A leucine in a loop near the N terminus stands out at this site, a greasy side chain among largely polar and positively charged neighbours. It belongs to the target, a peptidase C39 domain-containing protein from Lysobacter.

Target sequence: MIRRKTQLDSTGCGLACVAMLGHIGYAQARSLARQLGIVPKTSDELSGGAIRRRRKAYYTSANELARMLRLLGARPGRERMLERADALDSDGILGINPNPRDGSWHWVVYIHDADGGYVLDPNPRVRSERRTDLRRMRCRSFLPVAVRVE

Starting minibinder, 92 residues: GEAERRRRERRELAERVVDDFAEDIKRDFPISERARVLRELGSDMQEESEDLLADGEDDDGAFQENISQALYKQAEIAAAEYVAAGGSHHHQ

The two are predicted to dock like this:
Amino acid sequence: MIRRKTQLDSTGCGLACVAMLGHIGYAQARSLARQLGIVPKTSDELSGGAIRRRRKAYYTSANELARMLRLLGARPGRERMLERADALDSDGILGINPNPRDGSWHWVVYIHDADGGYVLDPNPRVRSERRTDLRRMRCRSFLPVAVRVE
Amino acid sequence: GEAERRRRERRELAERVVDDFAEDIKRDFPISERARVLRELGSDMQEESEDLLADGEDDDGAFQENISQALYKQAEIAAAEYVAAGGSHHHQ
């Protein structure tokens, strides 16, 4: 059974999703990312009409998440674009709430269940252990993931 | 007041998050490395808090400060456990 794990870095939602599906801790996921060259990314941000500060961030692409998951024995599929989560038929990592201002989005784990799916949100300020408000999530993409249980 | 209660609740949430994380550290890292890993993460979260506050993200920055402080506390606990197990507290 996949248990909810929360992120520590404010941009570490993808790492937490890997931790959940790979059955490792967040710090171990962070270490694995570093081993694969998936490091905090400095972005130049426009602030007040000028580039001001570089902010280190663990923004992760679906390809980076898939690389980590393969090393942990999971079987990620191909990322596909998606607007709604109500027809998903597998477990995976779901991108939600894309922000058009900076191109970022939030990664969550989607668990497929016969009675409908639910989300394990790594944001520690989300109070629910399992989110079921799927219709209210603005979806971006989905990375299907199968985990070997045998 | 209400504002003080909300601040306390956020601090307590950060502490619970870090407590769960510290248990993962025990599974993932040898006893000789746990305090170092926790201190490095605490320092990283402190830097993130300062960046968030500088960007005007006061709630997120305050939360990351609480996370950083909780990580430093867990690092002290881990260091004490290593010394109790016969480890050296004078290295690094």

Each mutation's effect on binding is judged by a computer model of the interface, so structures and outcomes alike are predicted rather than measured.

That leucine is the target's L8, and three binder helices meet it. F21 on helix 1 and M45 on helix 2 pack against it, while Q64 on helix 3 hydrogen-bonds to its backbone. Farther out, binder aspartates pair with the target's K5, R30, R55 and R125.

## Step 1: D60N

The binder's D60, on helix 3, forms a salt bridge with the target's R125, and D60N removes its charge while keeping its shape. The variant ranks about the same as the start and is set aside. N60 hydrogen-bonds to R125, which may stand in for the ion pair.

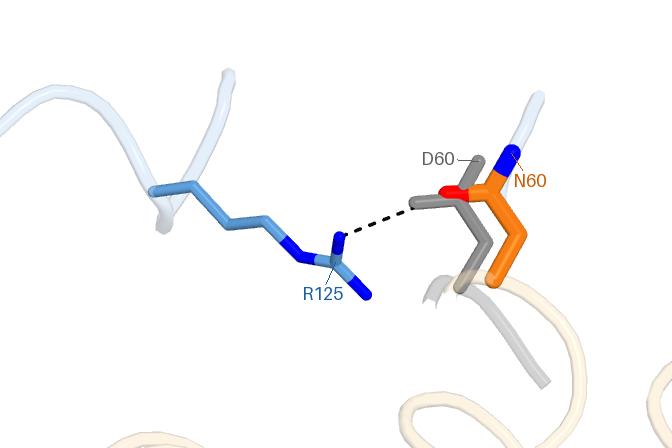
D60N beside the target's R125, with the old side chain in gray, the new one in orange and the target in blue. The close-ups each come from a single predicted structure, whose polar contacts are dashed; the text follows the consensus of the predictions, so the two can differ.

## Step 2: D60G

D60G takes away the whole side chain that pairs with R125. Again the ranking hardly moves, and D60 stays. Glycine only grazes the target's arginine, so the salt bridge probably contributes little, as is common where water competes for the charges.

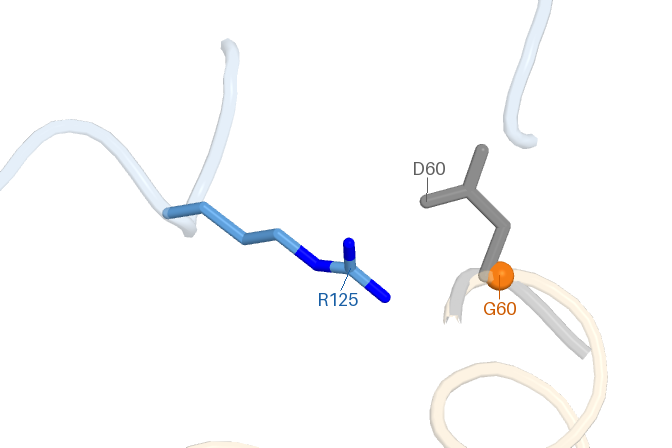
D60G with the target's R125.

## Step 3: L52F

On binder helix 2, L52 rests against R55 in a target strand, and L52F puts an aromatic ring there. This ranks better and becomes the best design so far. F52 lies against both R55 and the target's S10, while the binder's E48 eases off the target's D9. The broader side chain probably helps by spanning strand and loop.

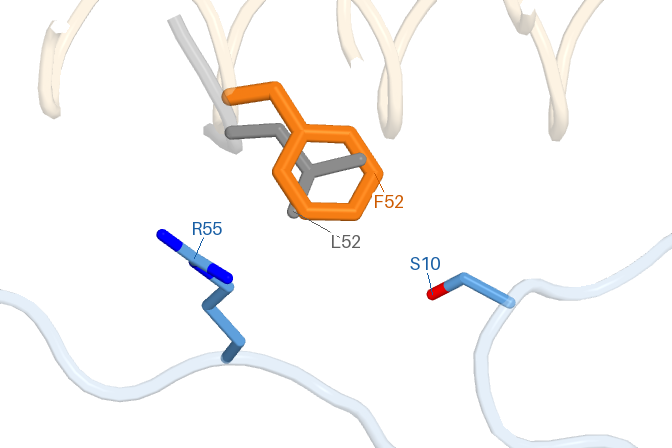
L52F with the target's S10 and R55.

## Step 4: M45R

M45R introduces a positive charge on helix 2, where methionine covers the target's L8 and D9. The design ranks far worse, and the mutation is dropped. R45 keeps both contacts and even forms a salt bridge with D9, but it sits close to the target's R30, another positive charge. The binder also loses L41's contact with R30 and Q64's hydrogen bond to the L8 backbone. Repulsion and the cost of holding a charge against leucine likely outweigh the new pair.

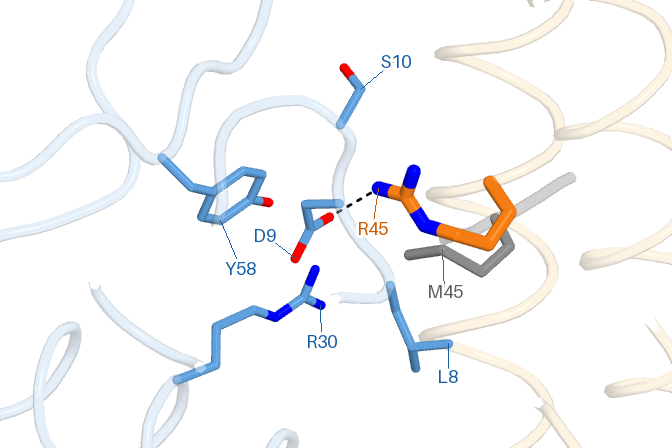
M45R among the target's L8, D9, S10, R30 and Y58.

## Step 5: V17N

In the best design so far, V17 on helix 1 only brushes the target's T6, L8 and P124. Making it polar with V17N leaves the ranking essentially unchanged, so valine remains. N17 hydrogen-bonds to T6 and fits against T6 and P124, but the binder's L13 comes away from the target's R125. The gains and the loss may cancel.

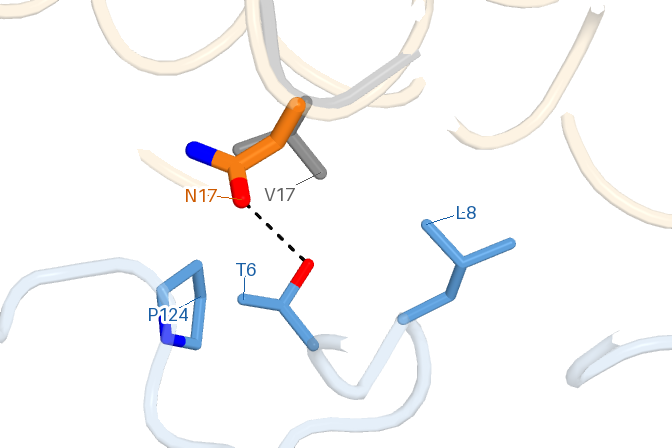
V17N near the target's T6, L8 and P124.

## Step 6: M45H

M45H replaces the flexible methionine over the target's L8 and D9 with a shorter, polar ring. It ranks far worse, and M45 is retained. Histidine still contacts both residues, and the binder's I67 now reaches L8. However, the binder's E48 and Q64 lose their hydrogen bonds to the target's backbone, and its F29 leaves the target's A27. Since histidine is mostly neutral, charge alone is unlikely to explain both results at position 45. The spot seems to need a pliable, nonpolar side chain that lets its neighbours settle against the loop.

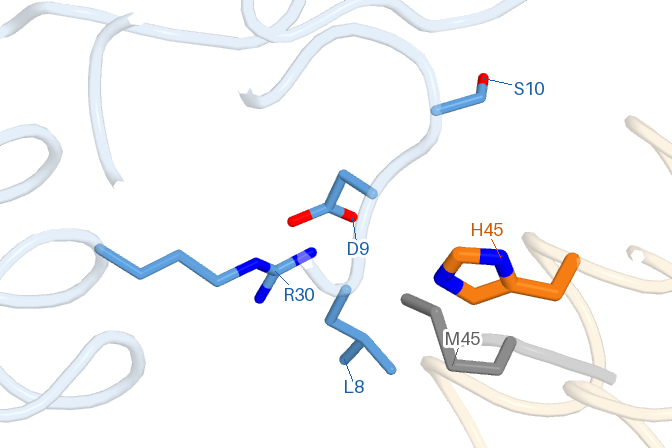
M45H among the target's L8, D9, S10 and R30.

## Step 7: A54W

A54 on helix 2 has no lasting contact with the target, and A54W adds a large ring system there. The two designs rank about level, so alanine stays. Tryptophan finds no steady partner either, which suggests that bulk here adds no useful interface. The binder's D55 loses its salt bridge to the target's R55 at no evident cost.

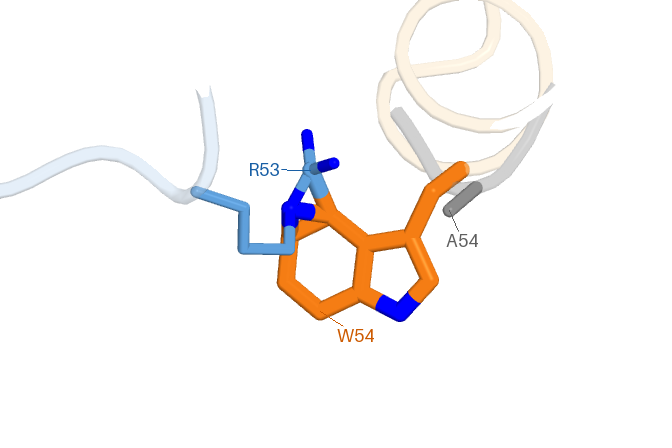
A54W with the target's R53.

## Step 8: D60Q

D60Q exchanges the aspartate paired with the target's R125 for a longer, neutral amide. There is no real change in rank, and the mutation is not kept. Q60 hydrogen-bonds to R125, and the binder's E48 regains its contact with the target's D9. With asparagine, glycine and glutamine all tolerated, position 60 appears to need neither a charge nor a hydrogen bond.

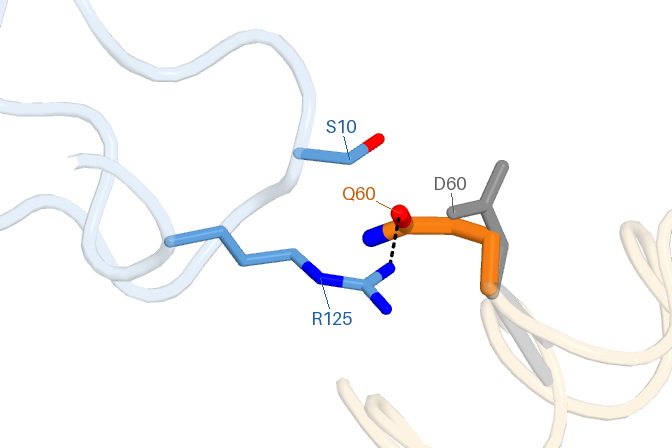
D60Q with the target's S10 and R125.

## Step 9: E48W

E48 on helix 2 lies against the target's S10 and hydrogen-bonds to both its side chain and its backbone. With E48W, the design ranks far worse, so glutamate stays. Both bonds disappear, and tryptophan lies instead against the target's P40, K56, A57 and Y58. Contacts shift widely: the binder's D60 and F63 now touch S10, its D55 and D60 lose their salt bridges, and its F29 parts from the target's A27. The ring probably removes a polar anchor and unsettles the fit around it.

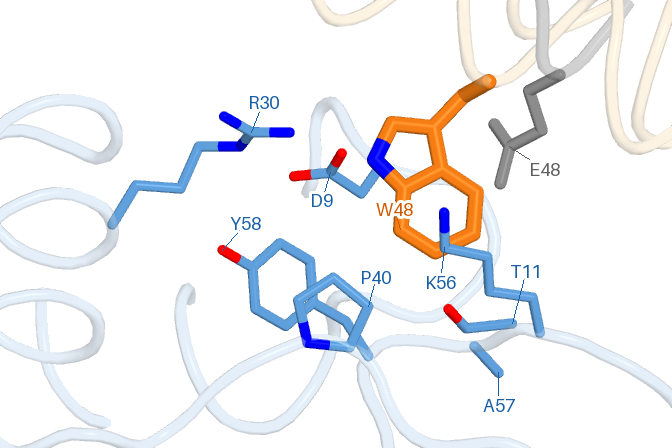
E48W among the target's D9, T11, R30, P40, K56, A57 and Y58.

## Step 10: F52M

F52M swaps the ring spanning the target's S10 and R55 for a flexible chain. The result ranks much the same, and F52 is carried forward. Methionine only skims those residues, but the binder's E57 gains a salt bridge with R55. That may offset the lost packing, so a ring is apparently not the only workable choice here.

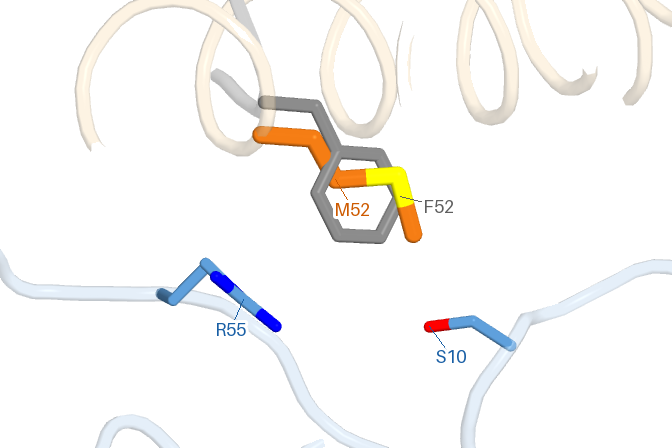
F52M with the target's S10 and R55.

## Step 11: I67L

On helix 3, I67 scarcely reaches the target's L8. I67L moves the side chain's branch one carbon outward, and the design ranks better, making it the best design so far. L67 now nestles against L8, as does the binder's L71. Size and greasiness are nearly unchanged, so the gain probably comes from shape, perhaps helped by leucine's greater preference for helices.

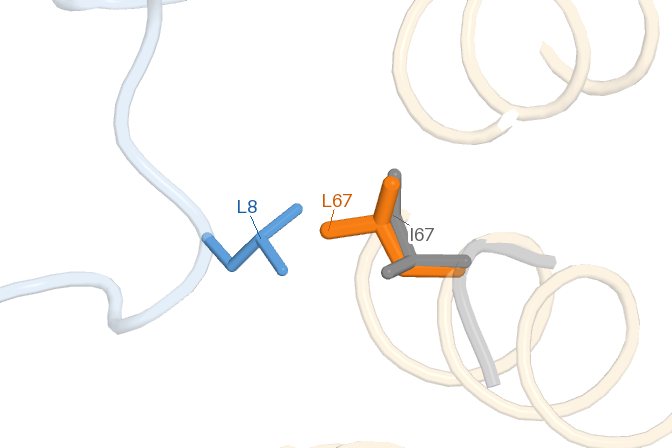
I67L beside the target's L8.

## Step 12: F21A

F21 on helix 1 presses against the target's L8, Y26 and A27, and F21A cuts it back to a methyl group. This variant ranks better, and the mutation joins L52F and I67L. Alanine makes only glancing contact with L8, and the binder's L71 loses its hold there. In exchange, the binder's I25 meets A27 and its L41 reaches L8. The ring may have been propping the surfaces apart, so that removing it lets neighbours close in.

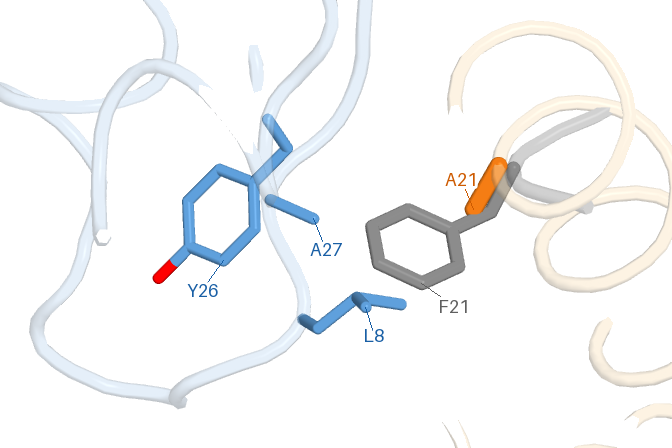
F21A with the target's L8, Y26 and A27.

## Step 13: D59E

D59 on helix 3 now has only a faint contact with the target's R125. Lengthening it with D59E makes no appreciable difference to the ranking, and aspartate is kept. E59 forms a hydrogen bond to R125 through its backbone, as D59 did in the starting design, so the longer side chain probably offers nothing new.

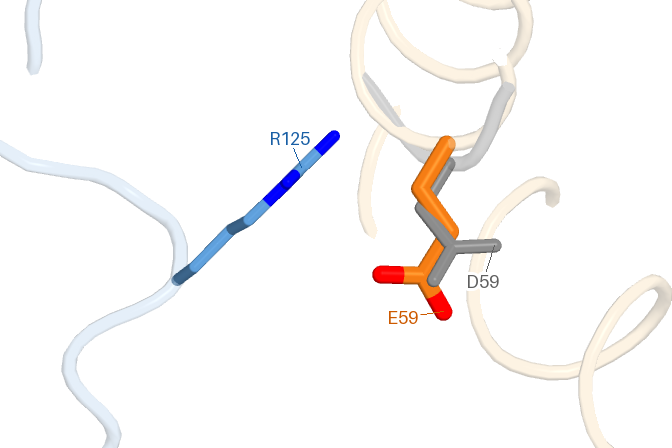
D59E beside the target's R125.

## Step 14: D51G

D51G removes a helix 2 side chain that forms a salt bridge with the target's R53. The ranking holds roughly steady, and the mutation is left behind. Glycine has no stable contact with the target, which suggests that this outlying ion pair is also dispensable.

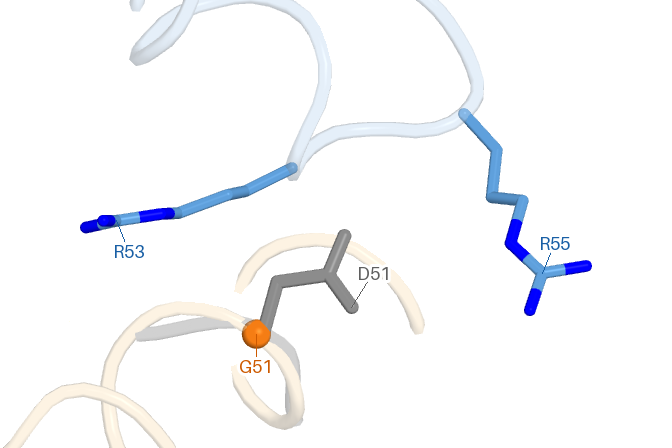
D51G with the target's R53 and R55.

## Step 15: F63E

F63 on helix 3 lies across the target's P124 and R125, and F63E trades its ring for an acid. It ranks on a par with the best design so far, which keeps F63. Glutamate gives up P124 but stays against R125 and adds a salt bridge to it, while the binder's L13 loses contact with that arginine. Charge pairing seems roughly to repay the lost packing.

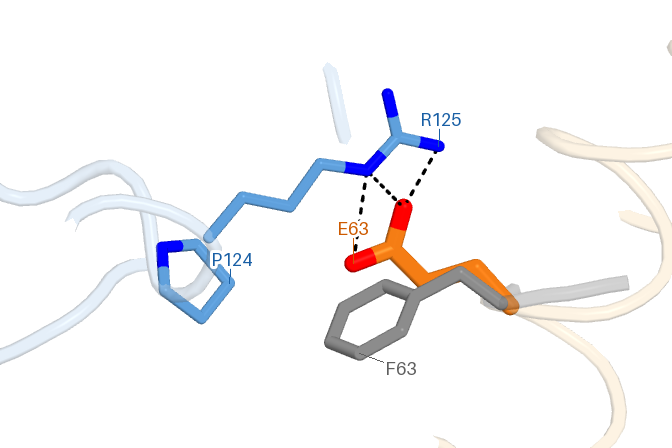
F63E with the target's P124 and R125.

## The best design and what the target wants

The best design overall carries F21A, L52F and I67L. It ranks far better than the start, and its interface is predicted with confidence.

Final sequence: GEAERRRRERRELAERVVDDAAEDIKRDFPISERARVLRELGSDMQEESEDFLADGEDDDGAFQENLSQALYKQAEIAAAEYVAAGGSHHHQ

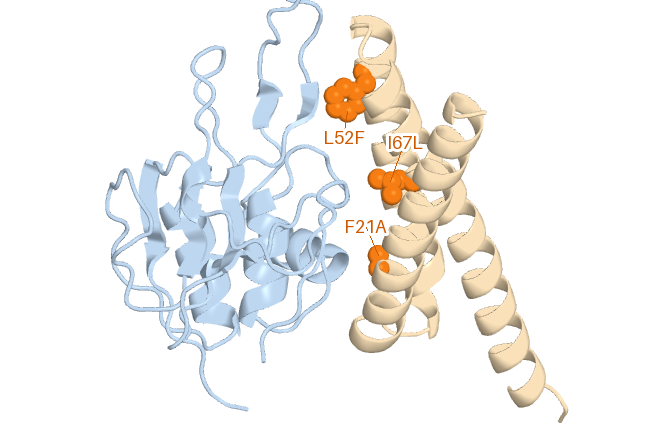
The whole final complex, with the target in pale blue, the binder in pale orange and the side chains changed by F21A, L52F and I67L as orange spheres.

The predictions favor a snug, nonpolar enclosure for the target's L8, built from the binder's L41, M45 and L67, with alanine preferred to phenylalanine at position 21. They also favor hydrogen bonds to the same target loop, from E48 to S10 and probably from Q64 to the L8 backbone, although Q64 itself is never mutated. At binder position 52, phenylalanine ranks better than leucine, and methionine does about as well as phenylalanine.

The binder's edges are more forgiving: the salt bridge at 51 or at 60 can be given up, and positions 17, 54, 59 and 63 accept the substitutions tried. What the predictions disfavor is arginine or histidine at 45 and tryptophan at 48, each of which makes new contacts while costing hydrogen bonds to the backbone of the target's L8 loop.